# A minibinder on the surface of Hexamita inflata NADPH oxidoreductase

The binder covers a mixed surface on the NADPH oxidoreductase of Hexamita inflata. A helix displays hydrophobic side chains, a strand exposes its backbone beside them, and an acidic loop lies at one side.

Target sequence: MKTLVIVFHPDPKRSHRNSALLDHINKLSNTTIRTISSFDIDVKMEQELILCFERIIFQFPLFWYSVPACGKSYIDQVFTNEFSKCGLGERTTVLKGKHMKMVYTTGGPKSFYTQPMIVTQSWQMFAEYLGMIWEDPFVLYGGQDENLADQYSEQLAT

Starting binder, 86 residues: QEEPMTIELFEYYQEVDAAAEEMQEADGNVVFSGKVVRRIARKVYRKRKSKDPEEILAYILELLETVAGAKSQEEIDAFLDALDDN

Modelled complex:
């Protein structure tokens, strides 16, 4: 499955845990990685790029139980009514059948995140609104062995 | 007419963007917009079958250096528009 991984990080050079995840998937021939670290977005280019792929992954460190600000900005700018089926009261099928997956890292251990649905539930609603197929999230928690990132690459192989 | 983005074209975009980032890190006064990077990537893409990988990199650097030396956005646009002529 052709996969686009859109990484949201304001300072990607300081993201050791997200870099470890990317190292496990960057050799996959069907996977393209794009990092977003600013608010300056060429919206038409991003939309055209997204249309080339069957799976869209949003990958980011968890900031205050949510996506970094640059990621929210990207979503708000790129997913216009014309692109996301909301224009003129009709739903389009432009993204229908594509897969969406959330991948995130945490600073704290898994035991701190007793309600993980708080992180993911709105994104699942977003995917379903777009007519996309929601895939199970992948999470790398603080204190976990980075070798667990092999599970991430295995999930993308399907 | 400007072609829509493709996976192959995006690979050239990423190569241009990486070279542009390196120049910006070396000289804090140099800034390339995403649109300029995309336009350069299209020029490089059009030459992909006539240049080997080393020639592609040299061409990327030549275009980035020319744009970095421009005194205005108007000079950048004029330079890039001239490359669009066949």
């Amino acid at each position: 499955m052709k996969t686009l991984v859109i990484v949201f990080h304001p300072d990607p050079k300081r993201s050791h845990r997200n870099s470890a995840l990317l190292d496990h998937i960057n050799k996959l021939s069907n996977t393209t990685i794009r990092t977003i670290s600013s608010f300056d977005i060429d919206v038409k280019m991003e939309q055209e790029l997204i249309l080339c792929f069957e799976r869209i992954i949003f990958q980011f460190p968890l900031f205050w139980y949510s996506v970094p600000a640059c990621g929210k900005s990207y979503i708000d700018q790129v997913f216009t009514n014309e692109f996301s089926k909301c224009g003129l009261g009709e739903r389009t099928t432009v993204l229908k059948g594509k897969h969406m997956k959330m991948v995130y890292t945490t600073g704290g251990p898994k035991s701190f995140y007793t309600q993980p649905m708080i992180v993911t539930q709105s994104w699942q609603m977003f995917a379903e609104y777009l007519g996309m197929i929601w895939e199970d999230p992948f999470v790398l928690y603080g204190g976990q062995d980075e070798n667990l990132a092999d599970q991430y690459s295995e999930q993308l192989a399907t | 007419q400007e072609e829509p983005m493709t996976i192959e074209l995006f690979e050239y975009y990423q190569e241009v963007d990486a070279a542009a980032e390196e120049m910006q890190e070396a000289d804090g006064n140099v800034v390339f917009s995403g649109k300029v990077v995309r336009r350069i990537a299209r020029k490089v893409y059009r030459k992909r079958k006539s240049k080997d990988p080393e020639e592609i990199l040299a061409y990327i650097l030549e275009l980035l250096e020319t744009v970095a030396g421009a005194k205005s956005q108007e000079e950048i646009d004029a330079f890039l528009d001239a490359l669009d002529d066949n």

All structures and outcomes described here are predictions from models, and none has been checked by experiment. Each variant is built on the parent, meaning the best design so far, and compared with it.

## Helix 1 and the hydrophobic patch

The I7W+F10M+R38T variant is predicted to bind far worse than the parent. In the starting binder, I7 rests on target C52 and F53, while F10 lies against target T32, R34 and L49. From helix 2, binder R38 forms a salt bridge with target D42 and touches target M45. The variant reshapes both hydrophobic side chains and removes the positive charge. It has no reliable modelled pose, so the loss cannot be traced to any one contact.

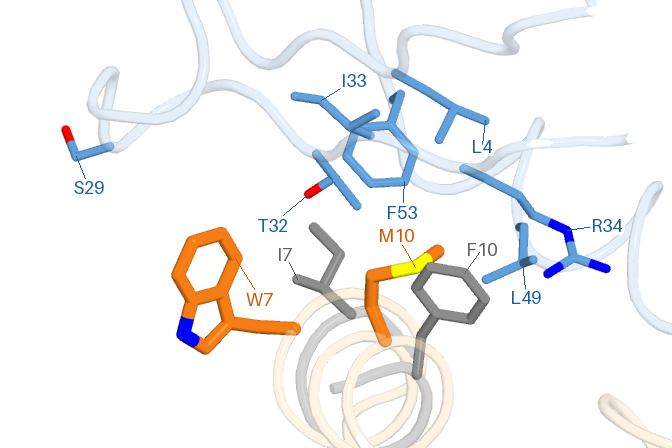
Binder mutations F10M and I7W near target T32, R34, L49 and F53, with old side chains gray, new ones orange and target residues blue. Only one of the repeated predictions is pictured each time, with dashes for its possible hydrogen bonds; a bond that most other predictions lack is treated as absent in the text.

With I7V alone, the binder is expected to lose affinity. Valine keeps the branched shape of isoleucine but is one carbon shorter, which may weaken the packing against target C52 and F53. The model cannot place this variant with confidence, so that explanation is tentative and applies only to this parent.

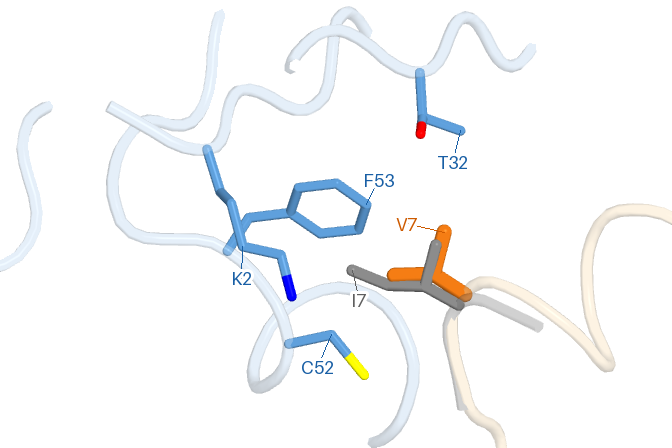
Binder mutation I7V beside target K2, T32, C52 and F53.

Predicted binding after I7L+F10Y+K35A is much weaker. Leucine moves the branch point of the side chain facing target F53, and tyrosine adds a hydroxyl to the ring beside target L49. Alanine replaces a lysine that only grazes target D42. Even modest changes can spoil a close fit, but no dependable pose shows which matters here.

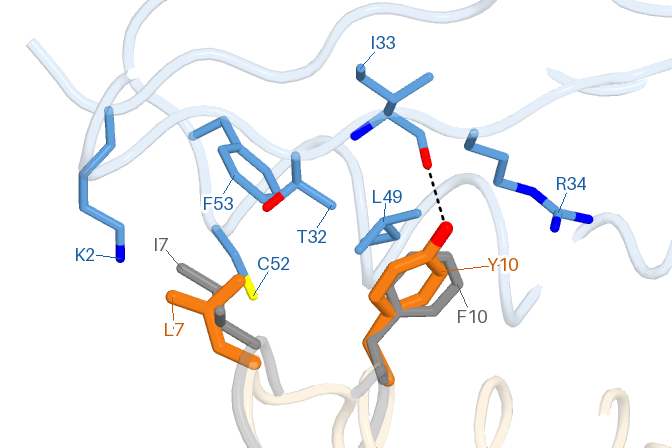
Binder mutations F10Y and I7L near target T32, R34, L49, C52 and F53.

For I7K+F10L+R38H, computed affinity falls sharply. Lysine brings a charge to a position that faced hydrophobic target residues, leucine gives up the aromatic ring, and histidine is shorter than arginine and usually neutral. The binding geometry is again uncertain, and the three effects cannot be separated.

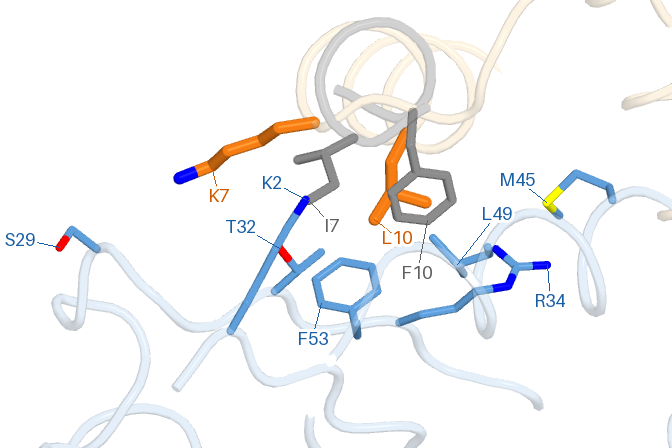
Binder mutations F10L and I7K near target T32, R34, M45, L49 and F53.

## The strand backbone

The Q14E variant is judged by the model to bind far worse. Binder Q14 hydrogen-bonds to the backbone of target I33. Glutamate has almost the same shape, but it carries a negative charge that may be costly to shield from water against the strand. No trustworthy pose is available to confirm this. The starting design remains the parent.

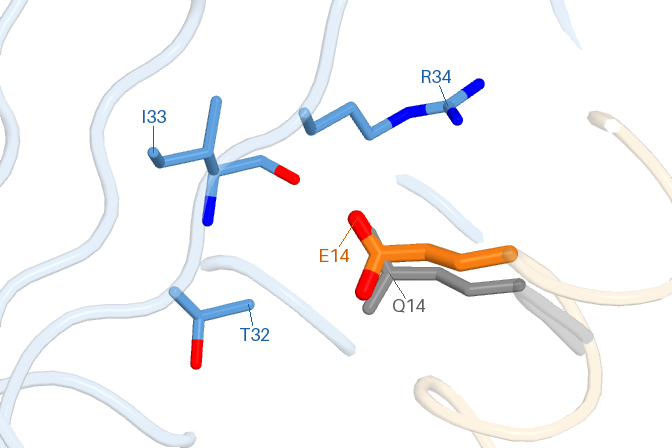
Binder mutation Q14E beside target T32, I33 and R34.

## The acidic loop and the neighboring helix

After I7V+G34A+R38H, the binder shows a large predicted gain in affinity. Binder G34 had no steady contact, whereas A34 packs against target D40 and hydrogen-bonds to it through its own backbone. Binder H38 replaces the salt bridge to target D42 with a hydrogen bond and lies against both D42 and target M45. Binder V7 keeps the contact with target F53 and gives up C52.

Nearby, binder M5 reaches target C52 but loses its backbone hydrogen bond to target E48. Binder F10 gains target M45, and binder K35 settles against target D42. Since I7V alone was unfavorable, the helix 2 mutations probably supply the gain or change the setting in which valine sits. All three are carried forward.

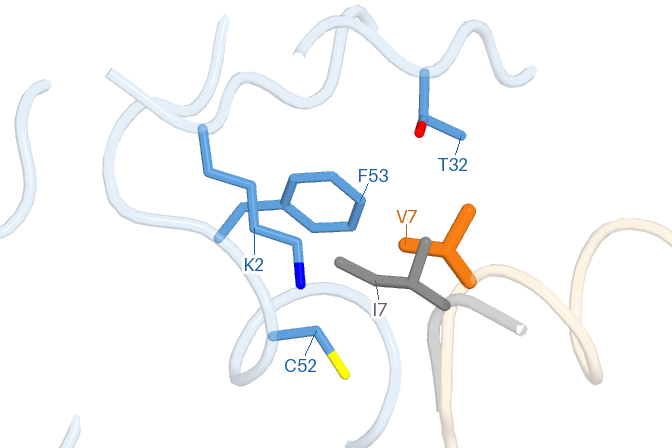
Binder mutation I7V with target K2, T32, C52 and F53.

Modelled binding after V7I+Y13V+R42W is weaker. The restored isoleucine contacts target F53 just as valine does. Binder Y13 had reached target M45, and binder R42 had paired with target E48, but neither replacement makes a steady contact. Binder M5 also leaves target C52. Lost packing and a lost charge pair are both plausible causes, and the parent stays.

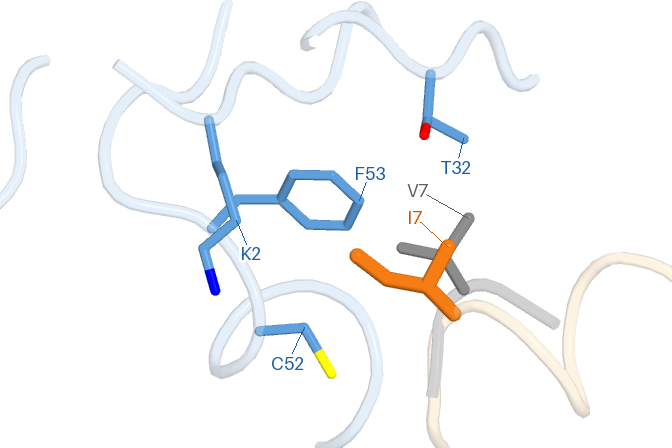
Binder mutation V7I beside target K2, T32, C52 and F53.

With S33R, predicted affinity improves. Binder S33 sits in the loop before helix 2 and only brushes target D40. Arginine is long enough to reach that carboxylate and forms a salt bridge with it. This single mutation suggests that a positive charge suits the edge of the acidic loop, and the variant becomes the parent.

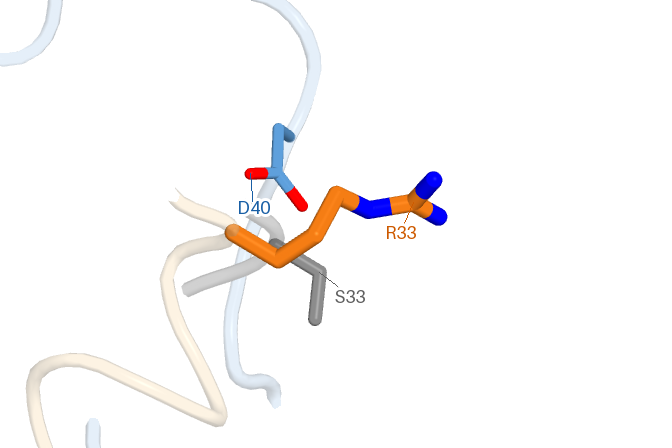
Binder mutation S33R beside target D40.

## Helix 1 along the strand

The D17E+D27N+N29G variant is predicted to bind better than the parent. Binder D17 had no steady partner, but glutamate, longer by one methylene, forms a salt bridge with target R34. Binder loop positions 27 and 29 make no steady contact before or after. Binder M5 regains its hydrogen bond to target E48 and leaves target C52, while the contacts of binder F10 with target M45 and binder R42 with target E48 lapse. The new salt bridge is the most visible explanation, although the loop mutations may contribute. All three enter the parent.

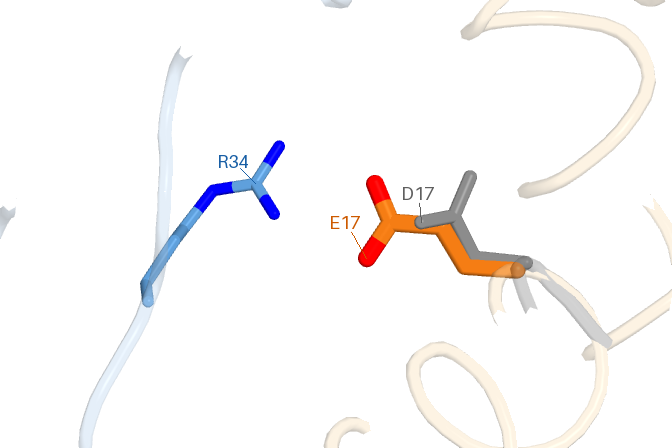
Binder mutation D17E beside target R34.

After Q14M, the expected affinity is about level with the parent's. Methionine gives up the hydrogen bond to the backbone of target I33 and only skims target T32 and I33. That bond therefore seems dispensable in this parent, which suggests that the earlier glutamate was penalized for its charge. Binder Q14 is retained.

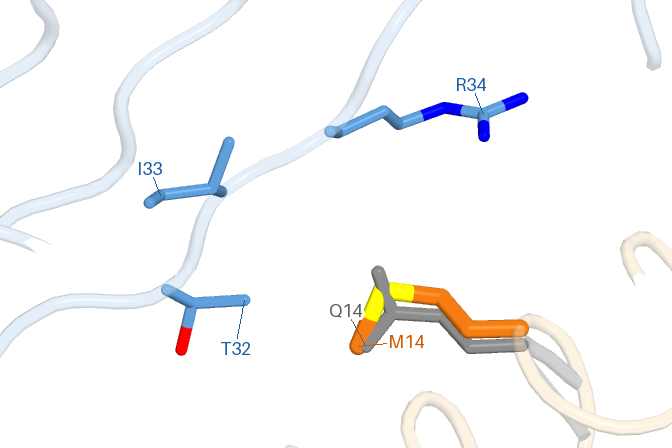
Binder mutation Q14M beside target T32, I33 and R34.

Computed binding after F10W is much weaker. The larger ring still contacts target R34 and L49, but it trades target T32 for M45. Its neighbors shift too: binder V7 loses target F53, and binder M5 loses target L49 and the hydrogen bond to target E48. New contacts elsewhere, including binder M5 with target C52 and binder R42 with target E48, do not compensate. Tryptophan appears too bulky to let this end of the binder sit properly.

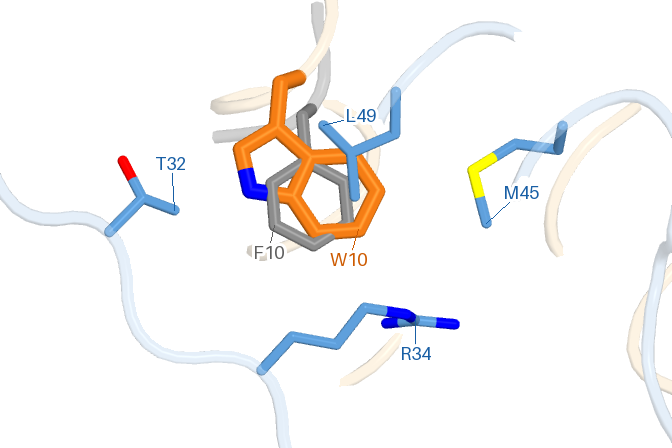
Binder mutation F10W among target T32, R34, M45 and L49.

For F10M+A34S+K35R, predicted affinity drops steeply. Binder M10 keeps target R34 and L49 but misses T32. Binder S34 adds a hydrogen bond to the backbone of target D40 and loses the packing on target I41, while binder R35 lies against target D42 as lysine did. Binder M5 again swaps its hydrogen bond to target E48 for contact with C52. Poorer packing at binder position 10 or 34 may be responsible, and the extra hydrogen bond does not rescue the variant.

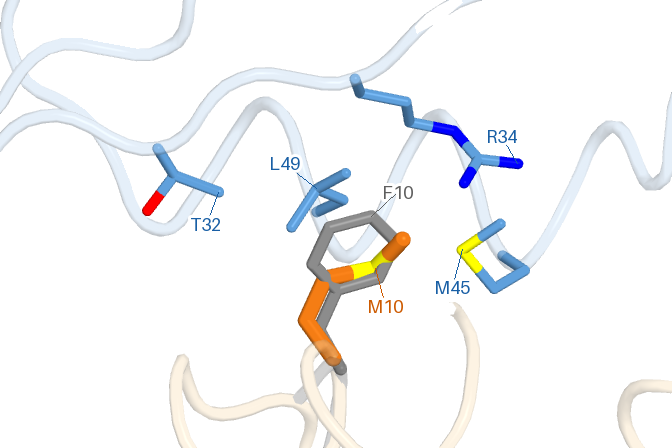
Binder mutation F10M among target T32, R34, M45 and L49.

## The start of helix 2 and the interface rim

The A34G variant is judged far worse in predicted binding. Glycine keeps the backbone hydrogen bond to target D40 but loses the packing against target D40 and I41. Only a methyl group has been removed, so it probably matters by filling a small space, by steadying the start of helix 2, or both. This reversal isolates one part of the earlier I7V+G34A+R38H variant and supports a substantial role for alanine.

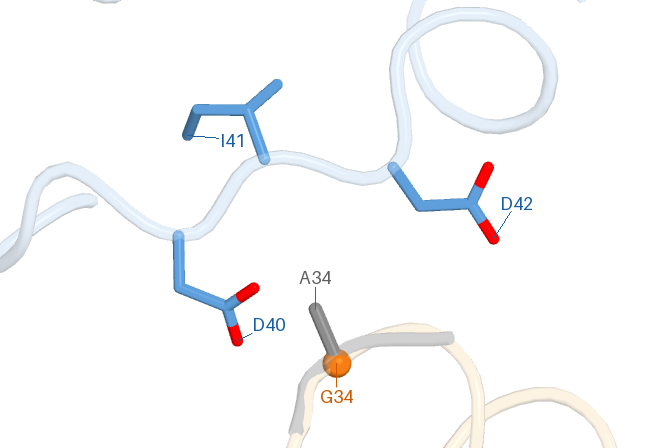
Binder mutation A34G beside target D40, I41 and D42.

After M5E+F32Y+H38M, the model predicts a large loss of affinity. Binder M5 had spread over target M45, E48 and L49, and glutamate would bring a negative charge to this partly hydrophobic, partly acidic spot. Methionine at binder position 38 cannot reproduce the hydrogen bond from histidine to target D42. Binder F32 had only a glancing contact with target D40. The variant finds no convincing pose, so these explanations remain conjecture.

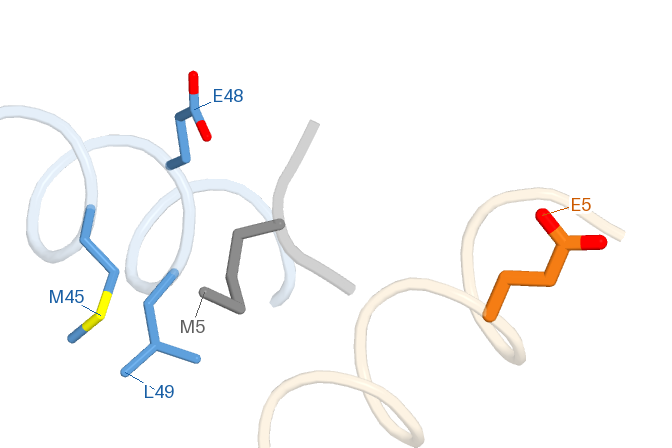
Binder mutation M5E near target M45, E48 and L49, with the variant laid onto the parent's pose.

Predicted binding after E25S is about the same. Serine abandons the salt bridge between binder E25 and target K13 and makes no steady contact of its own. Small rearrangements elsewhere add packing, such as binder F10 on target M45, and remove some, such as binder A34 on target I41. The charge pair may contribute little, or these shifts may offset its loss. The parent keeps E25.

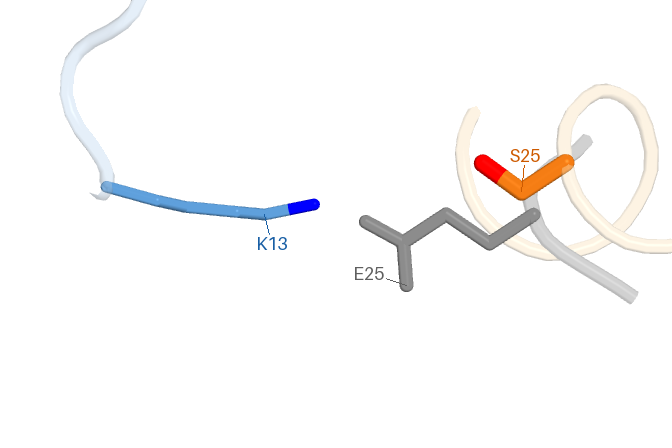
Binder mutation E25S beside target K13.

With Y13R+Q14L+E25Q, computed affinity worsens greatly. Binder R13 still touches target M45 but places a positive charge close to target R34. Binder L14 and Q25 lose their polar bonds to target I33 and K13, and binder H38 loses its hydrogen bond to target D42. Since other substitutions at binder positions 14 and 25 removed their bonds at little predicted cost, repulsion between the arginines is the leading suspect, though it is not isolated.

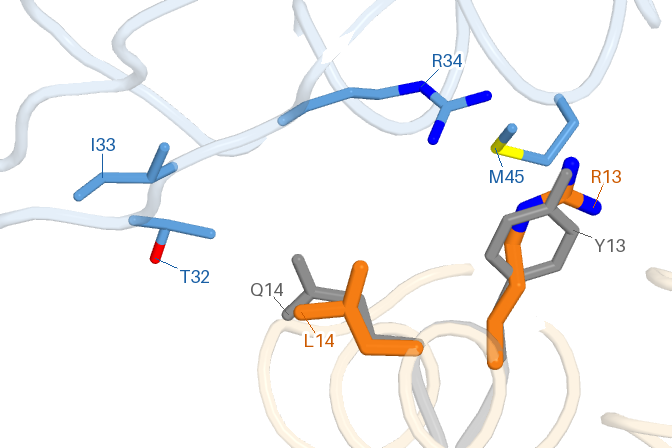
Binder mutations Y13R and Q14L near target T32, I33, R34 and M45.

## The whole interface

The best design carries I7V, D17E, D27N, N29G, S33R, G34A and R38H. It has a confidently modelled interface and is predicted to bind far better than the starting binder.

Final sequence: QEEPMTVELFEYYQEVEAAAEEMQEANGGVVFRAKVVHRIARKVYRKRKSKDPEEILAYILELLETVAGAKSQEEIDAFLDALDDN

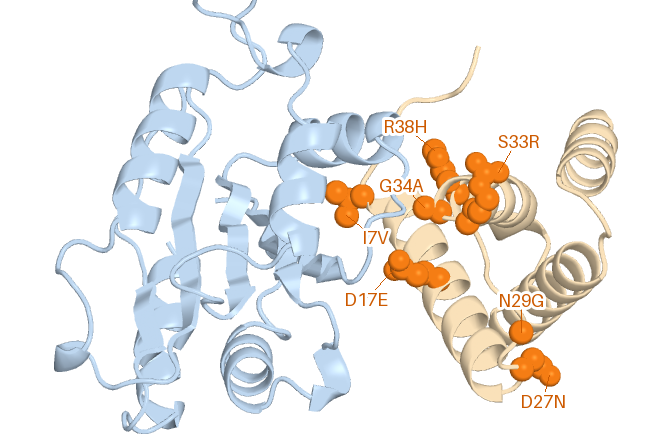
The final complex, with the target pale blue, the binder pale orange and side chains that differ from the start shown as orange spheres.

The predictions favor a closely fitted hydrophobic core: binder M5 over target M45 and L49, V7 against target F53, F10 among target T32, R34 and L49, and Y13 on target M45. Phenylalanine at position 10 and alanine at position 34 have the clearest support from single mutations.

At the acidic loop, they favor binder A34 against target D40, with H38 hydrogen-bonded to target D42. Arginine is preferred to serine at binder position 33, although its salt bridge is not among the steady contacts of the final model. Glutamate at binder position 17 has the reach to pair with target R34. Position 14 tolerates methionine and position 25 tolerates serine.

The predictions disfavor tryptophan at binder position 10, glycine at 34 and glutamate at 14. With less certainty, they also argue against charges at binder positions 5 and 7 and against a positive side chain close to target R34.